The starting design is a nanobody (VHH) directed at a HEPN domain-containing protein from Bacillales, and modelling gives it no reliable position on that target. All structures and binding effects described here are computed, not measured.

Target sequence: MSTDDEIRWRQIFDNYEKAFQELKKHKDTAFDSNLQKAGYIHYFEVALEFAERVMYAYLDAKGHSADTPRKAVKELSKLGIIQNPQTWFKAQNRRKLPLYIHKNDKLFDELIIDIDGTYLPELELFWETLNQVK

Starting design: EVQLVESGGGLVQAGGSLRLSCAASGFTFSDFPMYWYRQAPGKQRVVVASIMRSGITLYSNSVKGRFTISRDNAKNTVYLQMNSLKPEDTAVYYCAREKSLFSTKIGHWGQGTQVTVSS

Predicted complex (target, then binder):
């Protein structure tokens, strides 16, 4: 692996870390409005986007490739970087359009429960694991 | 064939402003994050700003609050608005694109445009 590739995935990881920490600040918040709920879900979508970019950058640095987000998760699971690939598949499937319309309070509440209880812990494990190998 | 063509560079007094443009062709522009790098004399190329396909912008600490990256997907153009310019901003500025949708390596560079900031 090249020095440039190692620098690149660590730069992308720094962006993921910022997005993850911003999402984590709001974990377990009792939101008062659909606007606040949509904002939290947006933070989750941003963190997921940066996580996927880290996956591609890490795989590139280690001489692997993936041509979809799902394949990236599978490859990182094989490498021992992702412990719970099914959690990532569920998170990726929950990236629904259009969340900004605010049509359904139950949908927002269900997603927030899953983010707090399931997806955010997996995002944190990913962050911890990459910190150990950077 | 991917092409990136920068324009808008020039000589400017310290404290002044310039707006750089990068015209892109040969790919689906809206699908890619876009980057501005710069290279000062005798230094390596470093990223100064990036804009994700989602619209999220990221800046180096040295330009944060002074530079603004933006994109116009209808015109296949990315911009860098540079305000409060300092002599240390003197560099060749490069527009850049990643190698592919599934790689974060830079694989395409423009020719660069010179920005010179006089004191």

Residues are numbered sequentially along each chain, not by an antibody scheme. Each step mutates the parent sequence, meaning the best binder design so far.

## Step 1: Y35->D/S54->G

Y35 in CDR1 and S54 in CDR2 have no assignable contacts, since the starting pose is uncertain. With Y35->D/S54->G, the binder's predicted hold on the target tightens, and the variant becomes the parent sequence. D35 forms a salt bridge with target R8, while G54 makes no lasting contact. The charge pair may help seat the binder, though neither mutation is tested alone here.

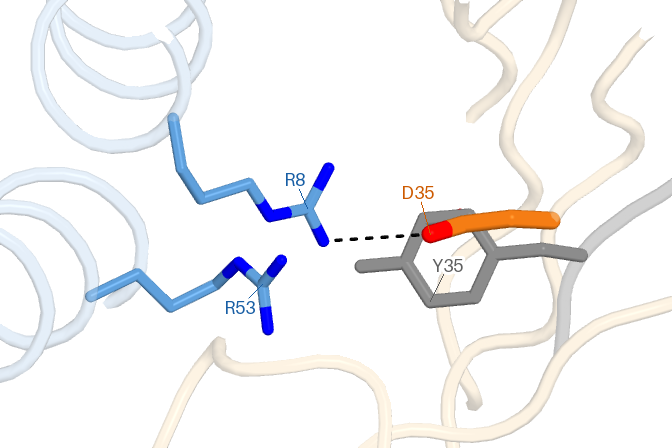
Y35->D near target R8 and R53, with the old side chain gray, the new one orange and target residues blue. In every panel, a dashed line is a polar contact in that particular model; some don't hold up in repeat predictions, and the text doesn't count them.

## Step 2: L58->R/E98->V/F102->D

L58 in CDR2 rests on target N15. In CDR3, E98 pairs with target R8 and R53, and F102 lies against target Y56, D67 and T68. The variant is predicted to bind far less strongly than the parent sequence and is dropped. No dependable pose remains, plausibly because valine cannot pair with arginine and aspartate puts a negative charge beside target D67.

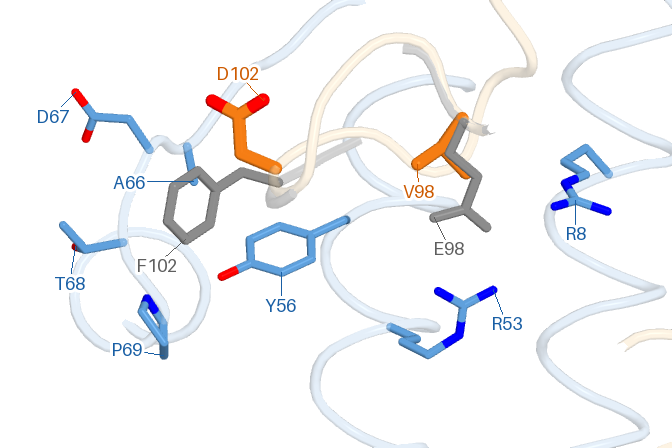
F102->D and E98->V, overlaid on the parent's pose, with target R8, R53, Y56 and D67.

## Step 3: T104->Q/K105->Q/I106->W

In CDR3, T104 makes backbone hydrogen bonds with target R8 and D60 and nestles against target I12, R53 and A57. K105 pairs with target D5 and leans on target D60, while I106 grazes target R8. Bearing these substitutions, the binder is expected to bind much less strongly, so the parent stays. The variant cannot be placed reliably; crowding at 104 and the lost charge at 105 are possible causes.

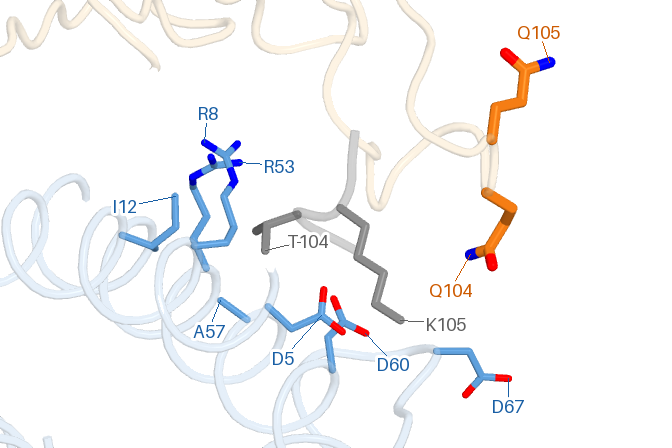
T104->Q and K105->Q, overlaid on the parent's pose, with target D5, R8, I12 and D60.

## Step 4: I56->F

I56 in CDR2 sits against target V46. In the presence of I56->F, modelled binding appears diminished, and isoleucine stays. The ring reaches target F50 as well as V46, and binder K64 no longer lies near the like-charged target K18. Both changes look helpful, so the contacts do not explain the result.

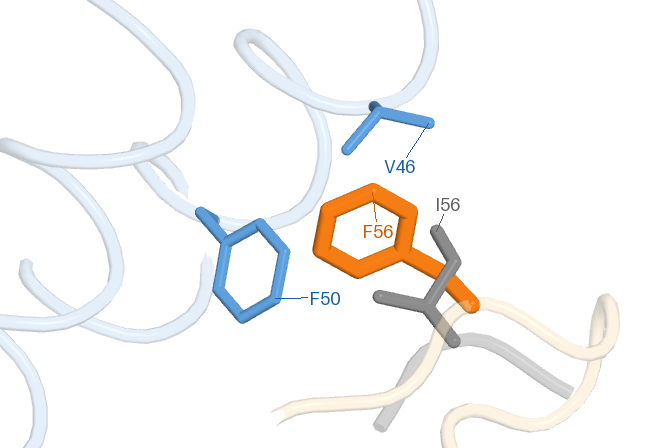
I56->F beside target V46 and F50.

## Step 5: P33->V/L101->I/F102->L

P33 in CDR1 brushes target R53, L101 in CDR3 brushes target Y56, and F102 covers target Y56, D67 and T68. With these mutations, the computed hold loosens sharply, and none is kept. The pose becomes uncertain. Leucine may be a poor substitute for the broad aromatic face at 102, and losing proline may reshape CDR1.

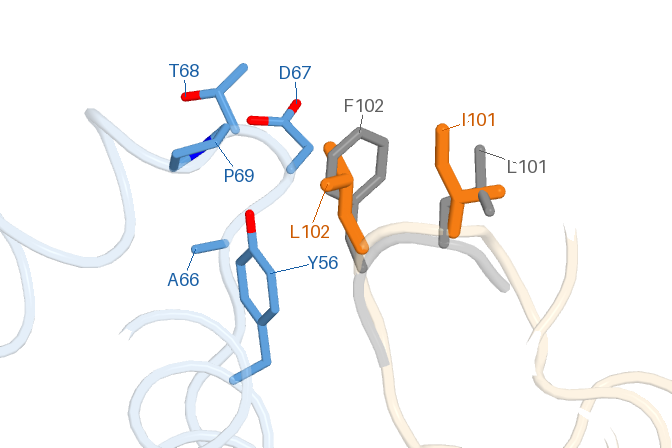
F102->L and L101->I near target Y56, D67 and T68.

## Step 6: E98->D/F102->H

In CDR3, E98 bridges to target R8 and R53, and F102 contacts target Y56, D67 and T68. This variant is predicted to bind less strongly than the parent sequence, which is retained. It has no well-defined pose. Histidine is smaller and more polar than phenylalanine and may pack less well, but its effect cannot be separated from that of the shorter acid.

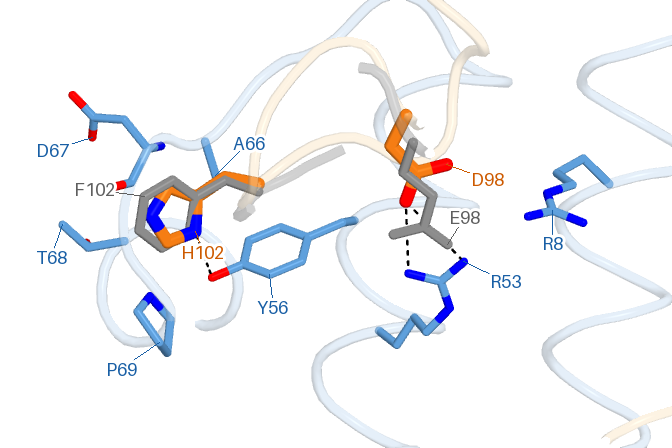
F102->H and E98->D with target R8, R53, Y56 and D67.

## Step 7: I56->E/Y59->H/L101->I

In CDR2, I56 meets target V46 and Y59 skims target K18; L101 in CDR3 skims target Y56. Bearing these substitutions, the binder is modelled as binding far less strongly, and they are discarded. No clear placement emerges. One likely cost is setting a charged glutamate against a hydrophobic patch.

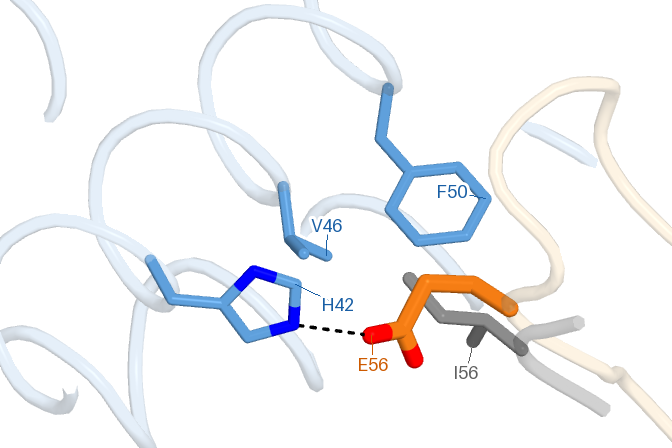
I56->E near target H42, V46 and F50.

## Step 8: D35->N/R53->K

D35 in CDR1 forms a salt bridge with target R8, and the binder's own R53, in CDR2, just reaches target E49. In the presence of D35->N/R53->K, predicted binding appears essentially unaffected, and the parent stays. N35 only grazes target R8, and K53 has no persistent partner. This suggests that the salt bridge from position 35 is dispensable, and that step 1 may owe more to removing the bulky tyrosine.

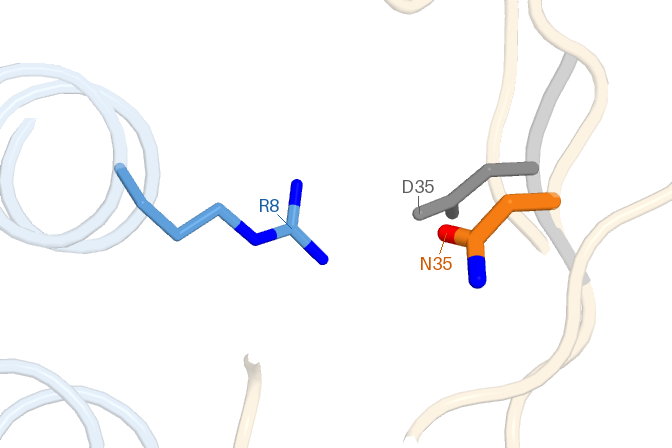
D35->N beside target R8.

## Step 9: G54->S

G54 in CDR2 has no stable contact, and this mutation restores the starting residue. With G54->S, the predicted hold tightens, and serine enters the parent sequence. S54 touches target E49 only lightly, so the gain may also reflect a less flexible loop. The design now differs from the start only by Y35->D, which points to that mutation as the source of the gain in step 1.

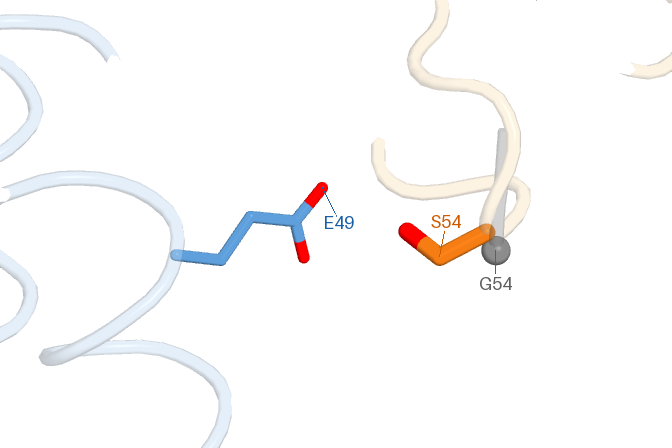
G54->S beside target E49.

## Step 10: I56->F/E98->D/L101->P

In this parent, I56 in CDR2 contacts target V46 and F50. In CDR3, E98 pairs with target R8 and R53, and L101 brushes target Y56. The variant is predicted to bind far more strongly than the parent sequence and replaces it.

F56 and P101 keep their predecessors' partners. D98 pairs with target R53 alone, and binder D35 also loses its bridge to target R8. Meanwhile CDR2 closes on target E49: binder M52 packs against it, and binder R53 and S54 make backbone hydrogen bonds with it. A shorter acid and a stiffer CDR3 may shift the binder into a better fit. No single mutation can be credited, and since I56->F was unfavorable alone in step 4, context seems to matter.

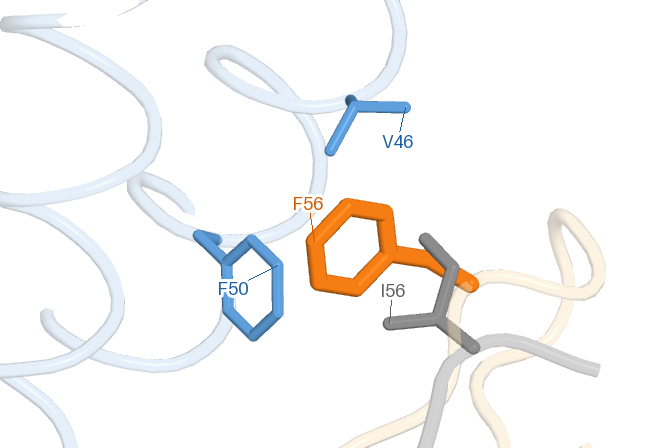
I56->F with target V46 and F50.

## Step 11: I106->E

I106 in CDR3 now makes no regular contact with the target. Bearing I106->E, the binder is expected to bind much less strongly, so isoleucine stays. The pose is no longer reliable, which lost contacts cannot explain. Isoleucine may support the loop's own shape in a way that a charged residue cannot.

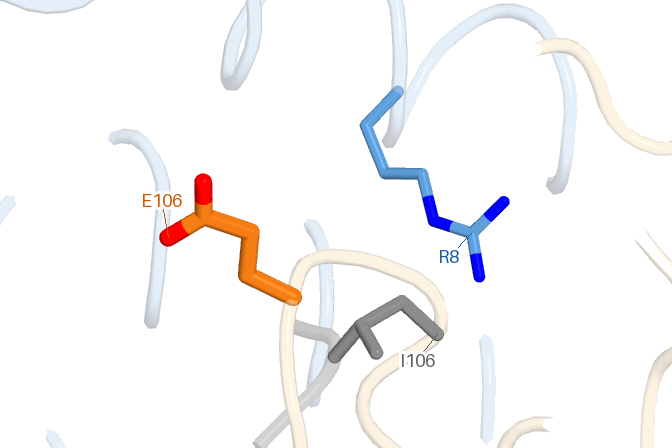
I106->E, overlaid on the parent's pose, near target R8.

## Step 12: S54->N/K105->E

S54 in CDR2 makes backbone and side-chain hydrogen bonds with target E49. K105 in CDR3 pairs with target D5 and rests on target D60. In the presence of S54->N/K105->E, computed binding appears greatly diminished, and neither is kept. The binder has no settled position. E105 probably repels the nearby aspartates, and asparagine may not reproduce serine's bonding geometry.

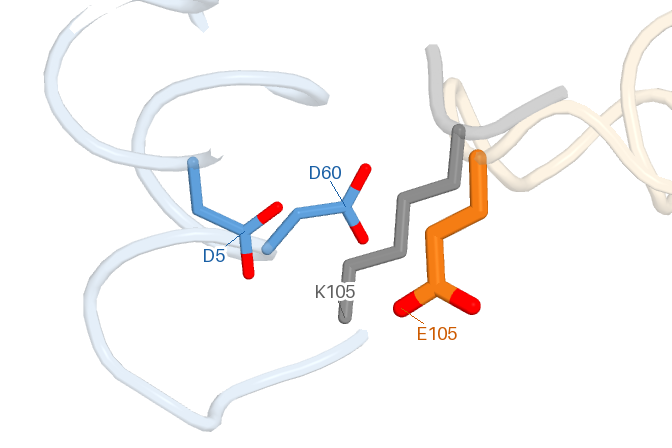
K105->E, overlaid on the parent's pose, with target D5 and D60.

## Step 13: S54->N/D98->E/T104->I

S54 bonds to target E49, D98 pairs with target R53, and T104 fits among target I12, R53 and A57 while bonding to target R8 and D60. With these mutations, the modelled hold loosens greatly, and the parent stands. New contacts cannot be assigned. Isoleucine may be too large for threonine's niche, though either accompanying mutation could contribute.

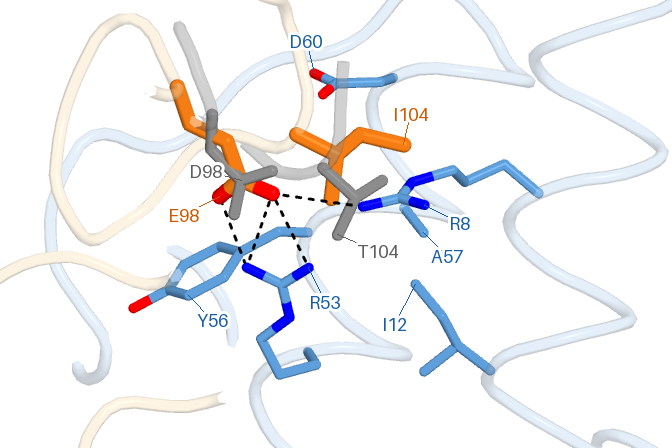
T104->I and D98->E with target R8, I12, R53 and A57.

## Step 14: F56->M

F56 in CDR2 lies on target V46 and F50. The F56->M variant is predicted to bind less strongly than the parent sequence and is set aside. Methionine reaches the same residues, but binder T104 loses its packing against target R53. In this background, a rigid ring may steady the interface better than a flexible chain.

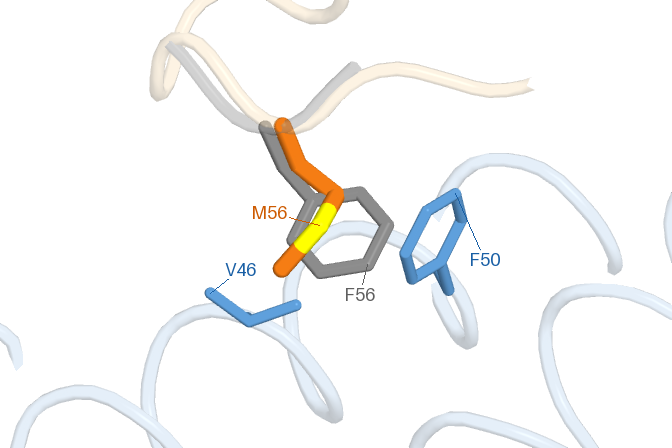
F56->M beside target V46 and F50.

## Step 15: D98->E/F102->Y/T104->P

In CDR3, D98 pairs with target R53, and F102 spans target Y56, D67, T68 and P69. T104 bonds to target R8 and D60 and contacts target I12, R53 and A57. Bearing these substitutions, the binder is predicted to bind far less strongly, and the parent is retained.

E98 and binder D35 regain bridges to target R8, and binder Y37 hydrogen-bonds to target R8 and Q11. However, Y102 loses target T68 and P69, and P104, lacking a backbone NH, loses the bond to target D60. CDR2 also gives up its packing and backbone bonds at target E49. The added polar contacts apparently cannot offset these losses.

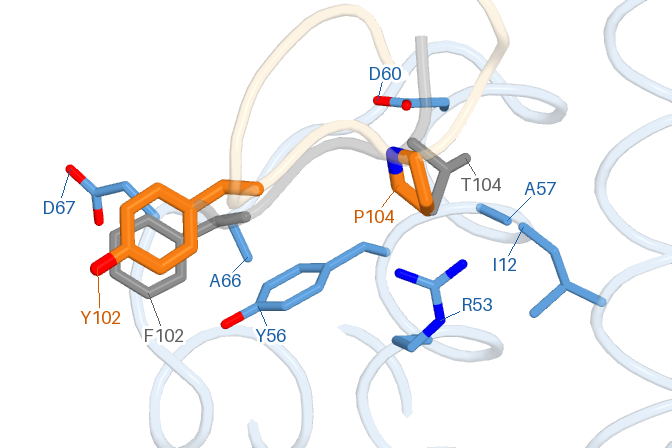
T104->P and F102->Y with target I12, Y56, A57, D60 and D67.

## Step 16: P101->L/F102->I

In CDR3, P101 lightly touches target Y56, while F102 covers it and the target loop from D67 to P69. In the presence of P101->L/F102->I, modelled binding appears sharply diminished, and both are dropped. No trustworthy pose is found, perhaps because CDR3 loses proline's stiffness and the flat ring together.

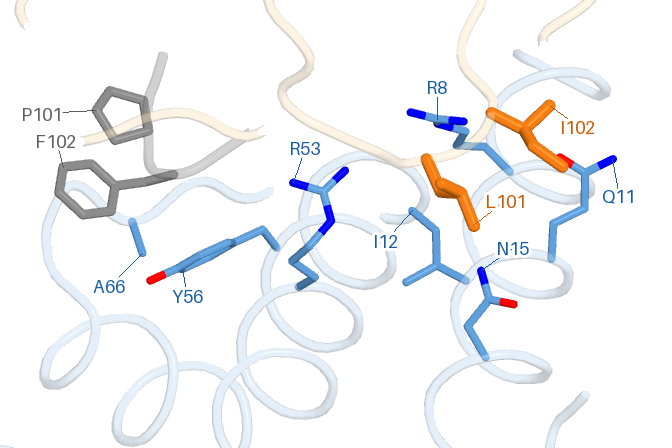
F102->I and P101->L, overlaid on the parent's pose, with target R53, Y56 and A66.

## Step 17: T104->Q

T104 in CDR3 is tucked against target I12, R53 and A57, with backbone bonds to target R8 and D60. With T104->Q, the predicted hold loosens greatly, and threonine stays. This mutation alone leaves the pose unresolved. The longer side chain probably overfills a snug site, consistent with steps 3 and 13.

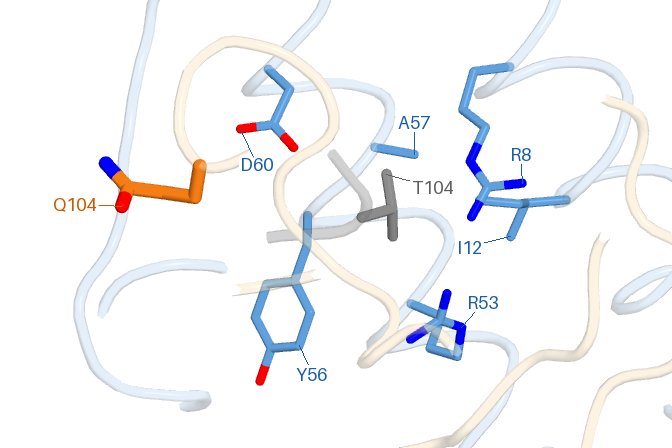
T104->Q, overlaid on the parent's pose, with target R8, I12, R53, A57 and D60.

## The best design and what the target wants

The best design comes from step 10. It carries Y35->D/I56->F/E98->D/L101->P relative to the start and is predicted to bind far more strongly, with a confidently modelled interface on a mostly helical surface.

Final design: EVQLVESGGGLVQAGGSLRLSCAASGFTFSDFPMDWYRQAPGKQRVVVASIMRSGFTLYSNSVKGRFTISRDNAKNTVYLQMNSLKPEDTAVYYCARDKSPFSTKIGHWGQGTQVTVSS

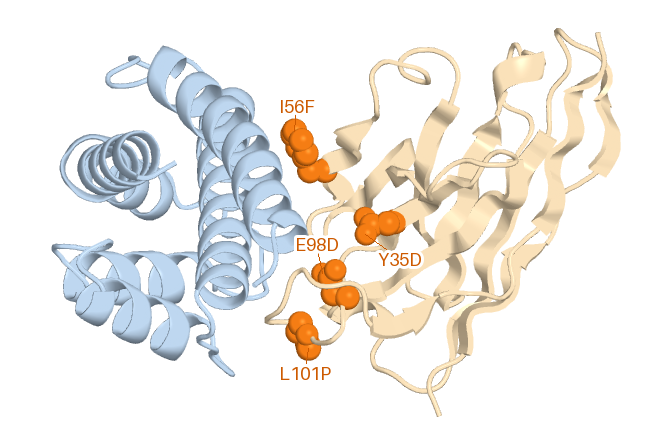
The final complex, with the target pale blue, the binder pale orange and side chains that differ from the start as orange spheres.

The predictions favor an interface centered on CDR3. The clearest requirement is a compact threonine at 104, packed against target I12, R53 and A57 and able to make backbone bonds. Around it, the favored design has an aspartate at 98 for target R53, a serine at 103 bonding to target D60, and a lysine at 105 for target D5. Phenylalanine at 102 covers target Y56 and the nearby loop; every replacement fares worse, though always alongside other mutations.

In CDR2, the predictions favor serine at 54 for target E49, and hydrophobic residues at 52, 56 and 58 around target F50. Phenylalanine at 56 beats methionine in the final background but trails isoleucine in an earlier one. In CDR1, position 35 appears to prefer a small polar residue to tyrosine.

The predictions argue against longer side chains or proline at 104 and against glutamate at 106. With less certainty, they also disfavor acids at 56, 102 and 105, and trading close packing and backbone hydrogen bonds for extra salt bridges to target R8.